Nanobody variants against a BrnT family toxin

The target, a bacterial BrnT family toxin: MPSDIVCTVQENYVEHYSLGMEFEWDETKAATNQKKHGVSFEEAKTVFDNPLALIFDDEEHSVDEHREIIIGHSRNNRLLLVSYTERPNAIRIISARLATRREREDYEQNAF

The starting nanobody, numbered sequentially along its chain: EVQLVESGGGLVQAGGSLRLSCVASGITVRHRSMAWYRQPPGNERDWVATIGLVSTEYADSVKGRFTVSRDNAKNTLYLQMNSLEPEDTATYYCWDYRLDIWGQGTLVTVSS

Predicted starting complex, target first:
Amino acid sequence: MPSDIVCTVQENYVEHYSLGMEFEWDETKAATNQKKHGVSFEEAKTVFDNPLALIFDDEEHSVDEHREIIIGHSRNNRLLLVSYTERPNAIRIISARLATRREREDYEQNAF
Amino acid sequence: EVQLVESGGGLVQAGGSLRLSCVASGITVRHRSMAWYRQPPGNERDWVATIGLVSTEYADSVKGRFTVSRDNAKNTLYLQMNSLEPEDTATYYCWDYRLDIWGQGTLVTVSS
């Protein structure tokens, strides 16, 4: 598995780039997030396929790395906020939760 | 006062290339999904391409010939059109999924 991930075959490496961004996350953080917020990172990544989703810079958490927030409905039709960062070859999901009432109102009023 | 302004249309011979631009104001193109549509003379608008947050998609009729991209520094969406055919003659529009707004369009005429 690590050798496949490291892409010991150049064709696999190029194929990953040509197919777009991949997703990654820390499995321990994913489990904690599911328990705390009731949102899996598998569901969170589906927000990125939603053309109505919006992205913002997360200035509060961008001290050591550039973090962004995406807000949008998941495939399960729940409005989520997903904190993530871009890596050279992947989107790293950091946390995910349901939007608050205020965030939903802002999203619905196009206040972003 | 969100505006989308297309430019770069003109007359081109079949087999030629053209690059269209869509300059946005009031929104940030990096943070949202956007699309190109075209309206052939006397016909309805047809979807051409979508640039989403993690992927791009193309209509079958343009796949392999057209490429959509962003220039975030100029807040501009591009449509690179190669191997143009007379059937590509149309007014081309950019469109924002979230706000459902259109630009004024730019005319492309492909002569045989």

Every structure and outcome here was computed, and none was measured.

The first variant made the change T28I in the nanobody's CDR1, where Thr28 had no steady contact with the target. It scored above the starting sequence and became the working design. Ile28 made no steady contact either, and although the pose shifted, the contacts do not explain the gain.

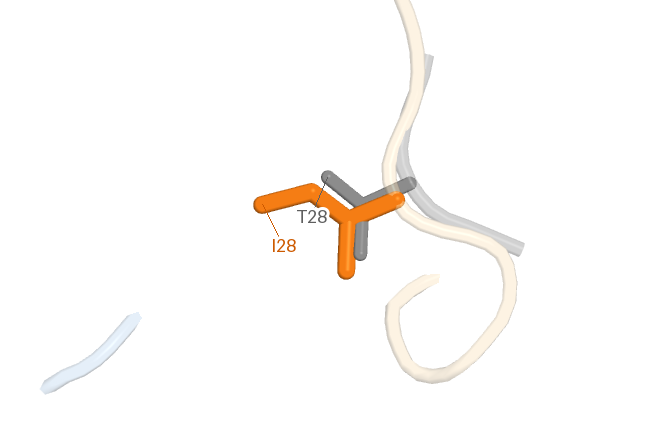
T28I, with no target residue close enough to draw; close-ups show the old side chain in gray, the new one in orange and target residues in blue. The close-ups each come from a single predicted structure, whose polar contacts are dashed; the text goes by what most predictions agree on, which may be fewer bonds.

In CDR2, T56G removed a side chain that only grazed the target's Tyr17 and Ser18. The variant scored about level with the working design, which stayed as it was. Gly56 brushed target Leu19 in a shifted pose, so the threonine side chain probably contributed little.

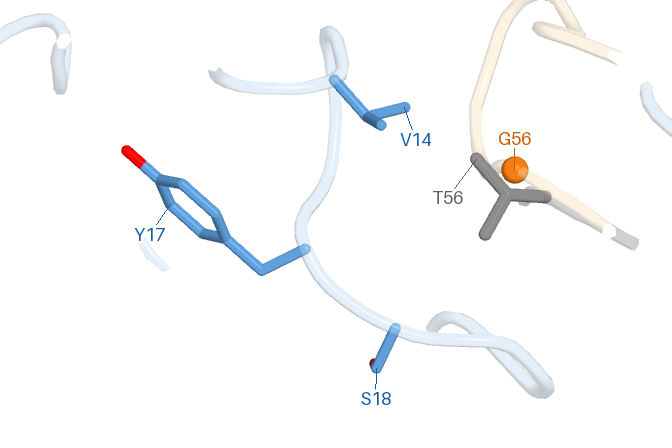
T56G beside target Val14, Tyr17 and Ser18.

V54L lengthened a CDR2 residue that rested against the target's Phe48 and Ile91. It was predicted to bind worse and was dropped. Leu54 additionally reached target Met21, Tyr84 and Glu86, but the pose moved. The nanobody's His31 lost a hydrogen bond to the backbone of target Ile55, and its Arg98 stopped packing against target Leu52. The extra bulk seems to have cost contacts elsewhere.

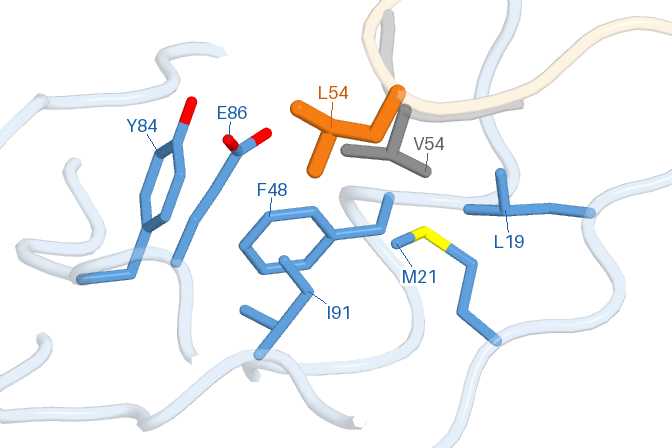
V54L near target Met21, Phe48, Tyr84 and Ile91, with the old binder laid onto the new pose.

R30N replaced the CDR1 arginine that formed salt bridges with the target's Glu68 and Glu86. This change was computed to be strongly unfavorable. Asn30 held no steady contact, and the pose shifted. Short and neutral, asparagine presumably lacked both the reach and the charge to pair with those acidic residues.

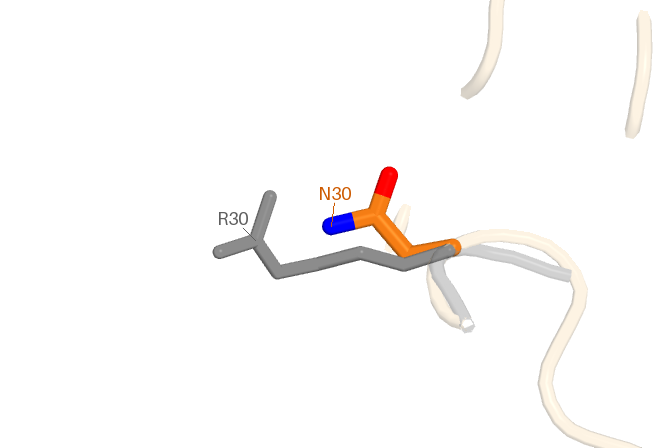
R30N, with the old binder laid onto the new pose and no target residue close enough to draw.

The next variant combined V54I with Y97N and L99K in CDR3. Val54 had packed against target Phe48 and Ile91, Tyr97 had lain against target Pro51, and Leu99 had just skimmed target Asn110. The combination scored far below the working design, and the model could not place it with confidence. Losing an aromatic ring against proline may have mattered, but the changes cannot be separated.

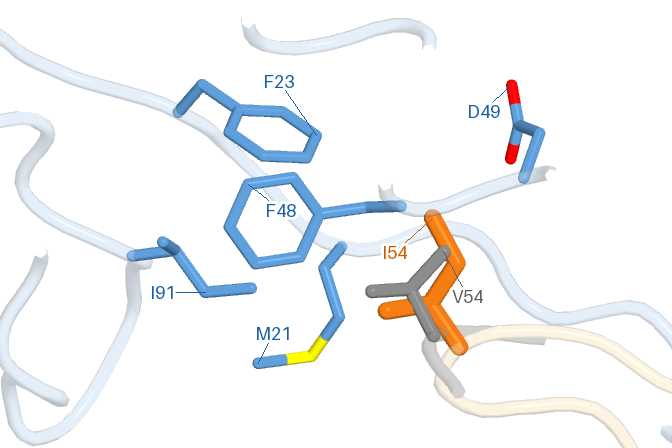
V54I among target Met21, Phe23, Phe48, Asp49 and Ile91.

V54W, T56W and E57M were made together in CDR2. Val54 sat against target Phe48 and Ile91, Thr56 lightly touched target Tyr17 and Ser18, and Glu57 had no steady partner. The variant was expected to be a weaker binder. Trp54 spread onto target Met21, Ile55 and Tyr84, Met57 met target His16, and Trp56 found nothing steady. As the pose shifted, the nanobody's Thr50 picked up target Tyr17, but its Leu53 left target Ala53 and Ile70, and its Arg98 lost a hydrogen bond to the backbone of target Leu52. As with V54L, added bulk appeared to displace existing contacts.

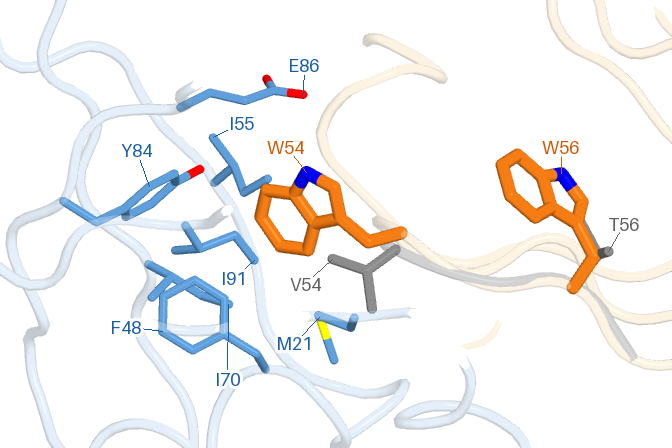
V54W and T56W with target residues including Met21, Phe48, Ile55 and Tyr84, the old binder laid onto the new pose.

Another variant joined S33T in CDR1 with V54L and L99F. Ser33 had sat against target Pro51, Val54 against Phe48 and Ile91, and Leu99 at the edge of Asn110. By the model, it was far less likely to bind, and no reliable pose emerged. V54L had been unfavorable alone, but less so, suggesting a further cost from at least one of the other changes.

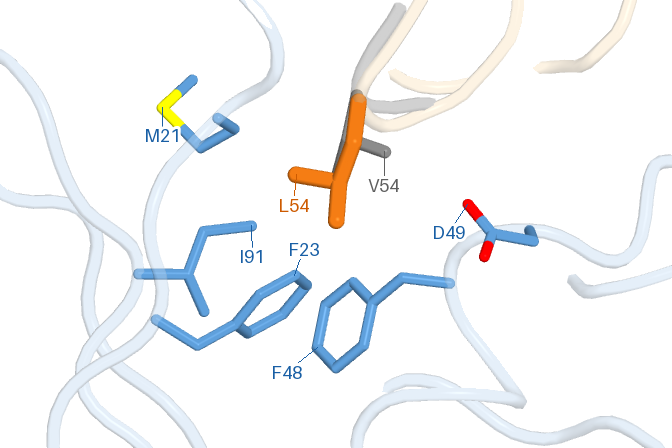
V54L near target Met21, Phe48 and Ile91, with the variant laid onto the earlier pose.

R30Y and T56L replaced the arginine paired with target Glu68 and Glu86 and the threonine grazing target Tyr17 and Ser18. The pair scored below the working design. In the shifted pose, Tyr30 only brushed the glutamates, and Leu56 had no steady contact. Since position 56 had tolerated glycine, the lost salt bridges were the likelier cause.

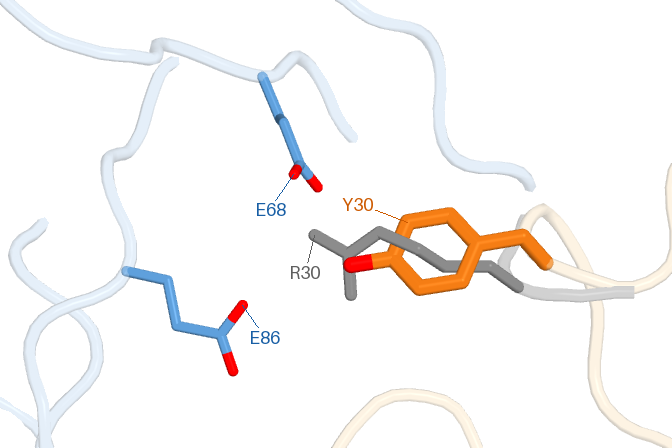
R30Y beside target Glu68 and Glu86.

S33T and Y97D altered the nanobody's serine and tyrosine that both lay against target Pro51. Together they were computed to be very unfavorable, leaving the pose uncertain. Threonine adds a branch, and aspartate puts a charge where a ring had covered the proline. Either could have disturbed the fit.

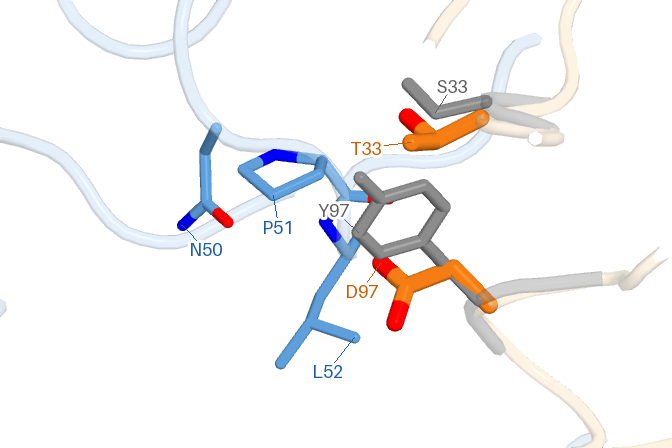
S33T and Y97D around target Asn50, Pro51 and Leu52, with the variant laid onto the earlier pose.

R30Y was then paired with H31M. Arg30 supplied the salt bridges to target Glu68 and Glu86, while His31 packed against target Ile55 and hydrogen-bonded to its backbone, partly through its own backbone. The variant was predicted to bind much worse and could not be docked with confidence. It fell further than the earlier R30Y variant, so methionine may have added to the cost.

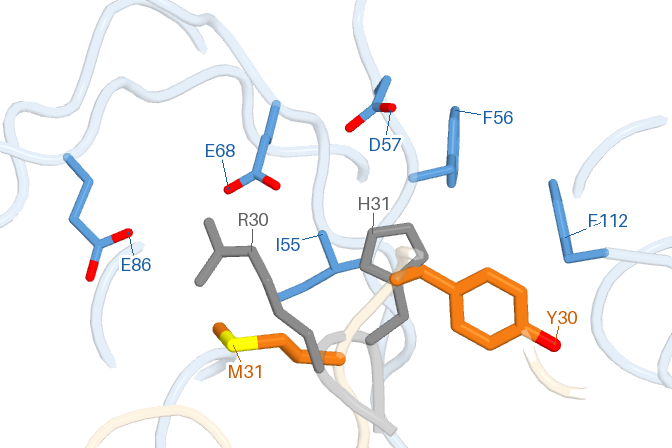
R30Y and H31M near target Ile55, Asp57, Glu68 and Glu86, with the variant laid onto the earlier pose.

S33V, made alone, swapped the small serine against target Pro51 for a branched, nonpolar residue. It scored far below the working design, with no dependable pose. This isolated position 33 as sensitive, perhaps because space was tight or because the hydroxyl mattered.

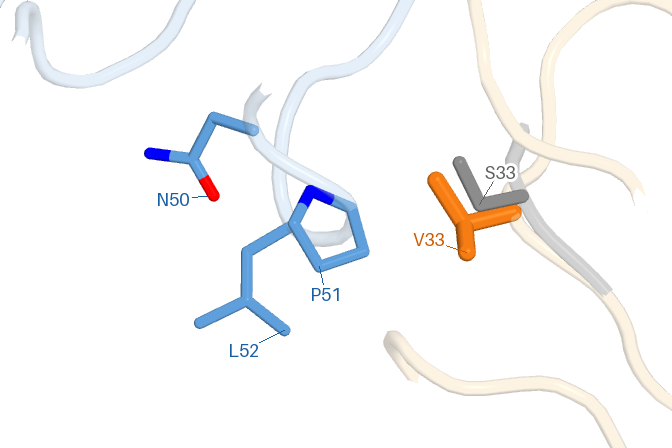
S33V beside target Asn50, Pro51 and Leu52, with the variant laid onto the earlier pose.

L53Y put an aromatic ring in place of the CDR2 leucine that nestled against target Ala53, Ile55 and Ile70. The model made this variant less likely to bind. Tyr53 kept Ile55 and Ile70 and traded Ala53 for Phe48, while the nanobody's Thr56 reached target Leu19. However, its His31 lost the backbone pairing with target Ile55, and its Arg32 came off target Leu54. The larger ring probably pushed CDR1 away from that strand.

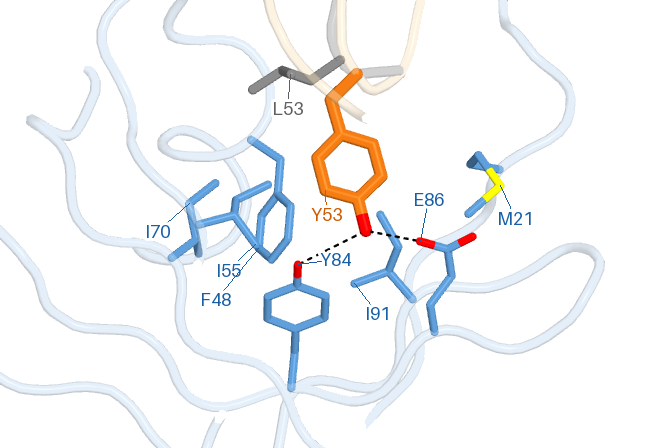
L53Y near target Phe48, Ile55 and Ile70, with the old binder laid onto the new pose.

S33L placed a longer nonpolar side chain where serine met target Pro51. The variant was expected to be a much weaker binder, and its placement was unresolved. Valine and leucine had each scored poorly alone, and both threonine variants had too despite keeping a hydroxyl, so crowding was the simplest reading.

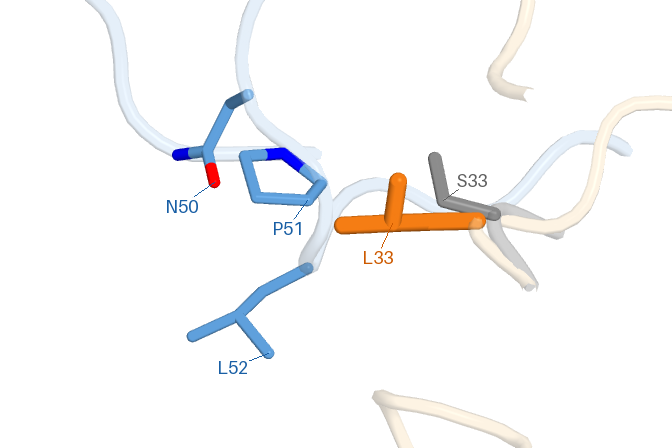
S33L beside target Asn50, Pro51 and Leu52, with the variant laid onto the earlier pose.

Y97L and R98G changed neighbors in CDR3. Tyr97 covered target Pro51. Arg98 lay along target Leu52, Leu54 and Tyr107, hydrogen-bonding to the backbones of Leu52 and Tyr107 and to the side chains of Tyr107 and Asn110. The variant scored far below the working design and gave no trustworthy pose. Glycine can replace neither arginine's long stem nor its polar tip, a likely cause, though Y97L may have contributed.

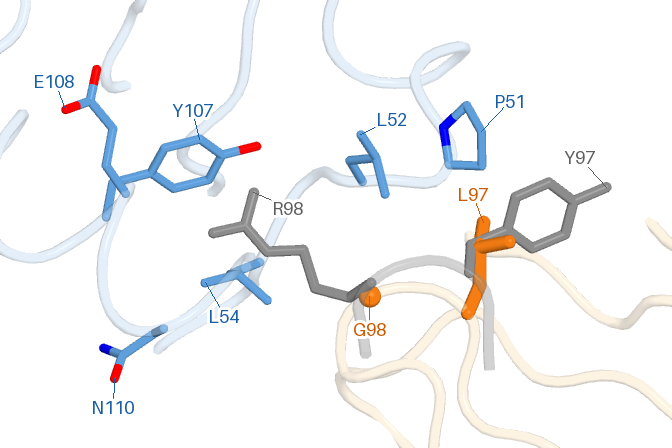
Y97L and R98G near target Pro51, Leu52, Leu54, Tyr107 and Asn110.

H31R, G52L and L53I came as a set. His31 packed and hydrogen-bonded at target Ile55, Gly52 had no steady contact, and Leu53 touched target Ala53, Ile55 and Ile70. This variant was predicted to bind better and became the working design. In a shifted pose, Arg31 kept the backbone pairing and packing with Ile55, though not histidine's additional hydrogen bond. Ile53 held Ile55 and Ile70, and the new Leu52 packed against target Pro51. That added nonpolar contact is a plausible reason, but no change was tested alone.

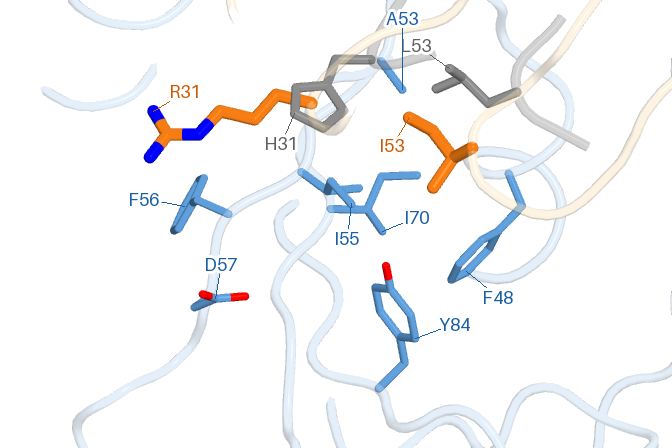
H31R and L53I near target Ala53, Ile55, Asp57 and Ile70.

From this design came R30G, Y97M and R98S. Arg30 now formed salt bridges with target Asp57 and Glu68, Tyr97 still covered target Pro51, and Arg98 packed and hydrogen-bonded around target Leu52, Leu54 and Tyr107. The set was computed to be highly unfavorable, and the model settled on no clear pose. Removing both arginines probably stripped polar anchors from CDR1 and CDR3 at once.

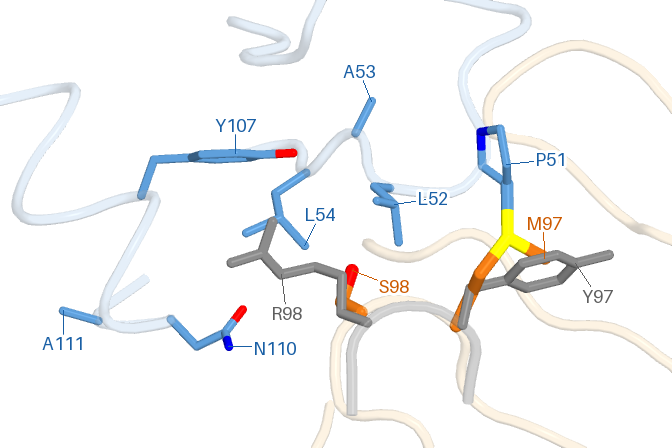
Y97M and R98S near target Pro51, Leu52, Leu54 and Tyr107.

R31K, T56N and D100Q replaced the arginine lying against target Ile55 and two residues with no steady contact, in CDR2 and CDR3. Predicted binding was about unchanged, and the working design was retained. The pose shifted, but Lys31 preserved the packing and backbone pairing with Ile55, which do not require arginine's tip. Asn56 just reached target Leu19, and Gln100 found no steady partner.

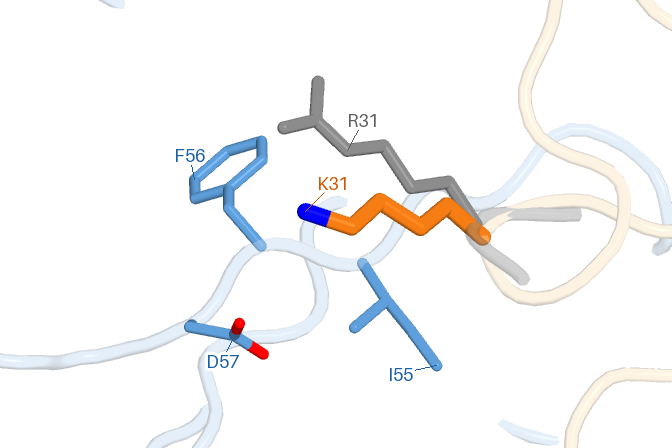
R31K beside target Ile55, Phe56 and Asp57.

V54A and D100G shrank the valine that now touched target Met21, Phe48 and Ile91 and the aspartate that had no steady contact. The variant scored above the working design and replaced it. Ala54 kept Phe48 and formed a backbone-to-backbone hydrogen bond with Met21. With the shift in pose, the nanobody's Leu52 gained target Asp49 and its Ile53 gained Phe48. The smaller side chain may have let CDR2 settle closer, consistent with the poorer scores of larger residues at 54. Gly100 made no steady contact, but an indirect contribution cannot be excluded.

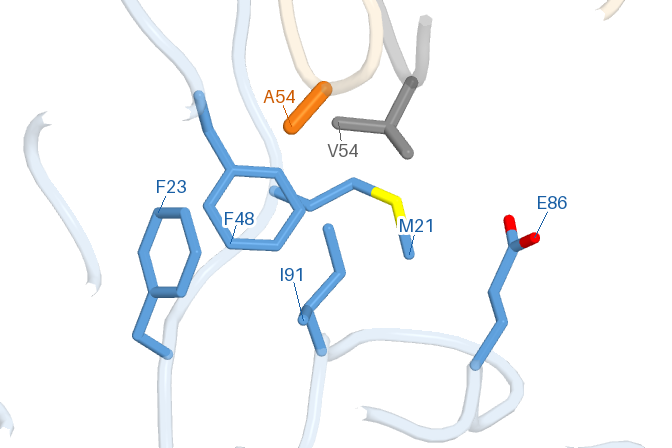
V54A among target Met21, Phe23, Phe48, Glu86 and Ile91.

That variant was the best overall, carrying T28I, H31R, G52L, L53I, V54A and D100G. It was predicted to bind far better than the starting nanobody, with a confidently modelled interface. In it, the backbones of the nanobody's Ala54, Thr56 and Tyr58 paired with those of target Met21, Leu19 and Tyr17, respectively. Its Glu57 hydrogen-bonded to target His16, and framework Lys63 rested against target Tyr17.

The final sequence: EVQLVESGGGLVQAGGSLRLSCVASGIIVRRRSMAWYRQPPGNERDWVATILIASTEYADSVKGRFTVSRDNAKNTLYLQMNSLEPEDTATYYCWDYRLGIWGQGTLVTVSS

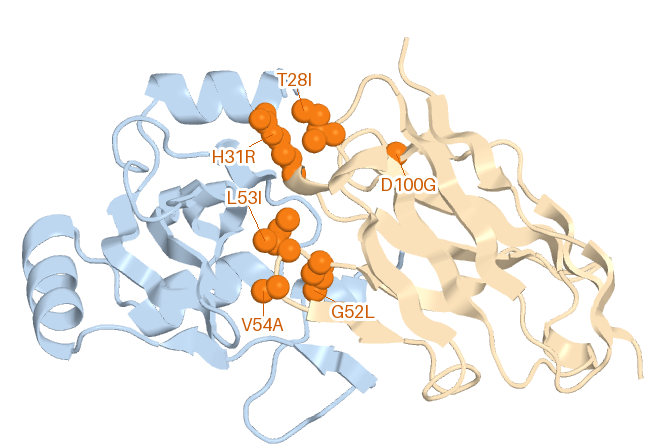
The final complex, with the target in pale blue, the binder in pale orange and side chains that differ from the start as orange spheres.

Against this target, the predictions favor arginine at nanobody position 30, facing the acidic patch around target Asp57 and Glu68, and a residue at 31 that keeps the backbone paired with target Ile55, as histidine, arginine and lysine did. Around target Pro51, they favor a small serine at 33, with Leu52 and Tyr97 supplying nonpolar cover. They also favor keeping Arg98 for its packing and hydrogen bonds around target Tyr107, although positions 52, 97 and 98 were never changed alone. In CDR2, the modelled fit suited a medium aliphatic residue at 53, against target Ile55 and Ile70, and a small one at 54, beside target Phe48 and Met21. The changes to avoid, by the model, are removing Arg30 or Arg98, enlarging Ser33, and adding bulk at 53 or 54, where new local contacts came at the expense of hydrogen bonds elsewhere.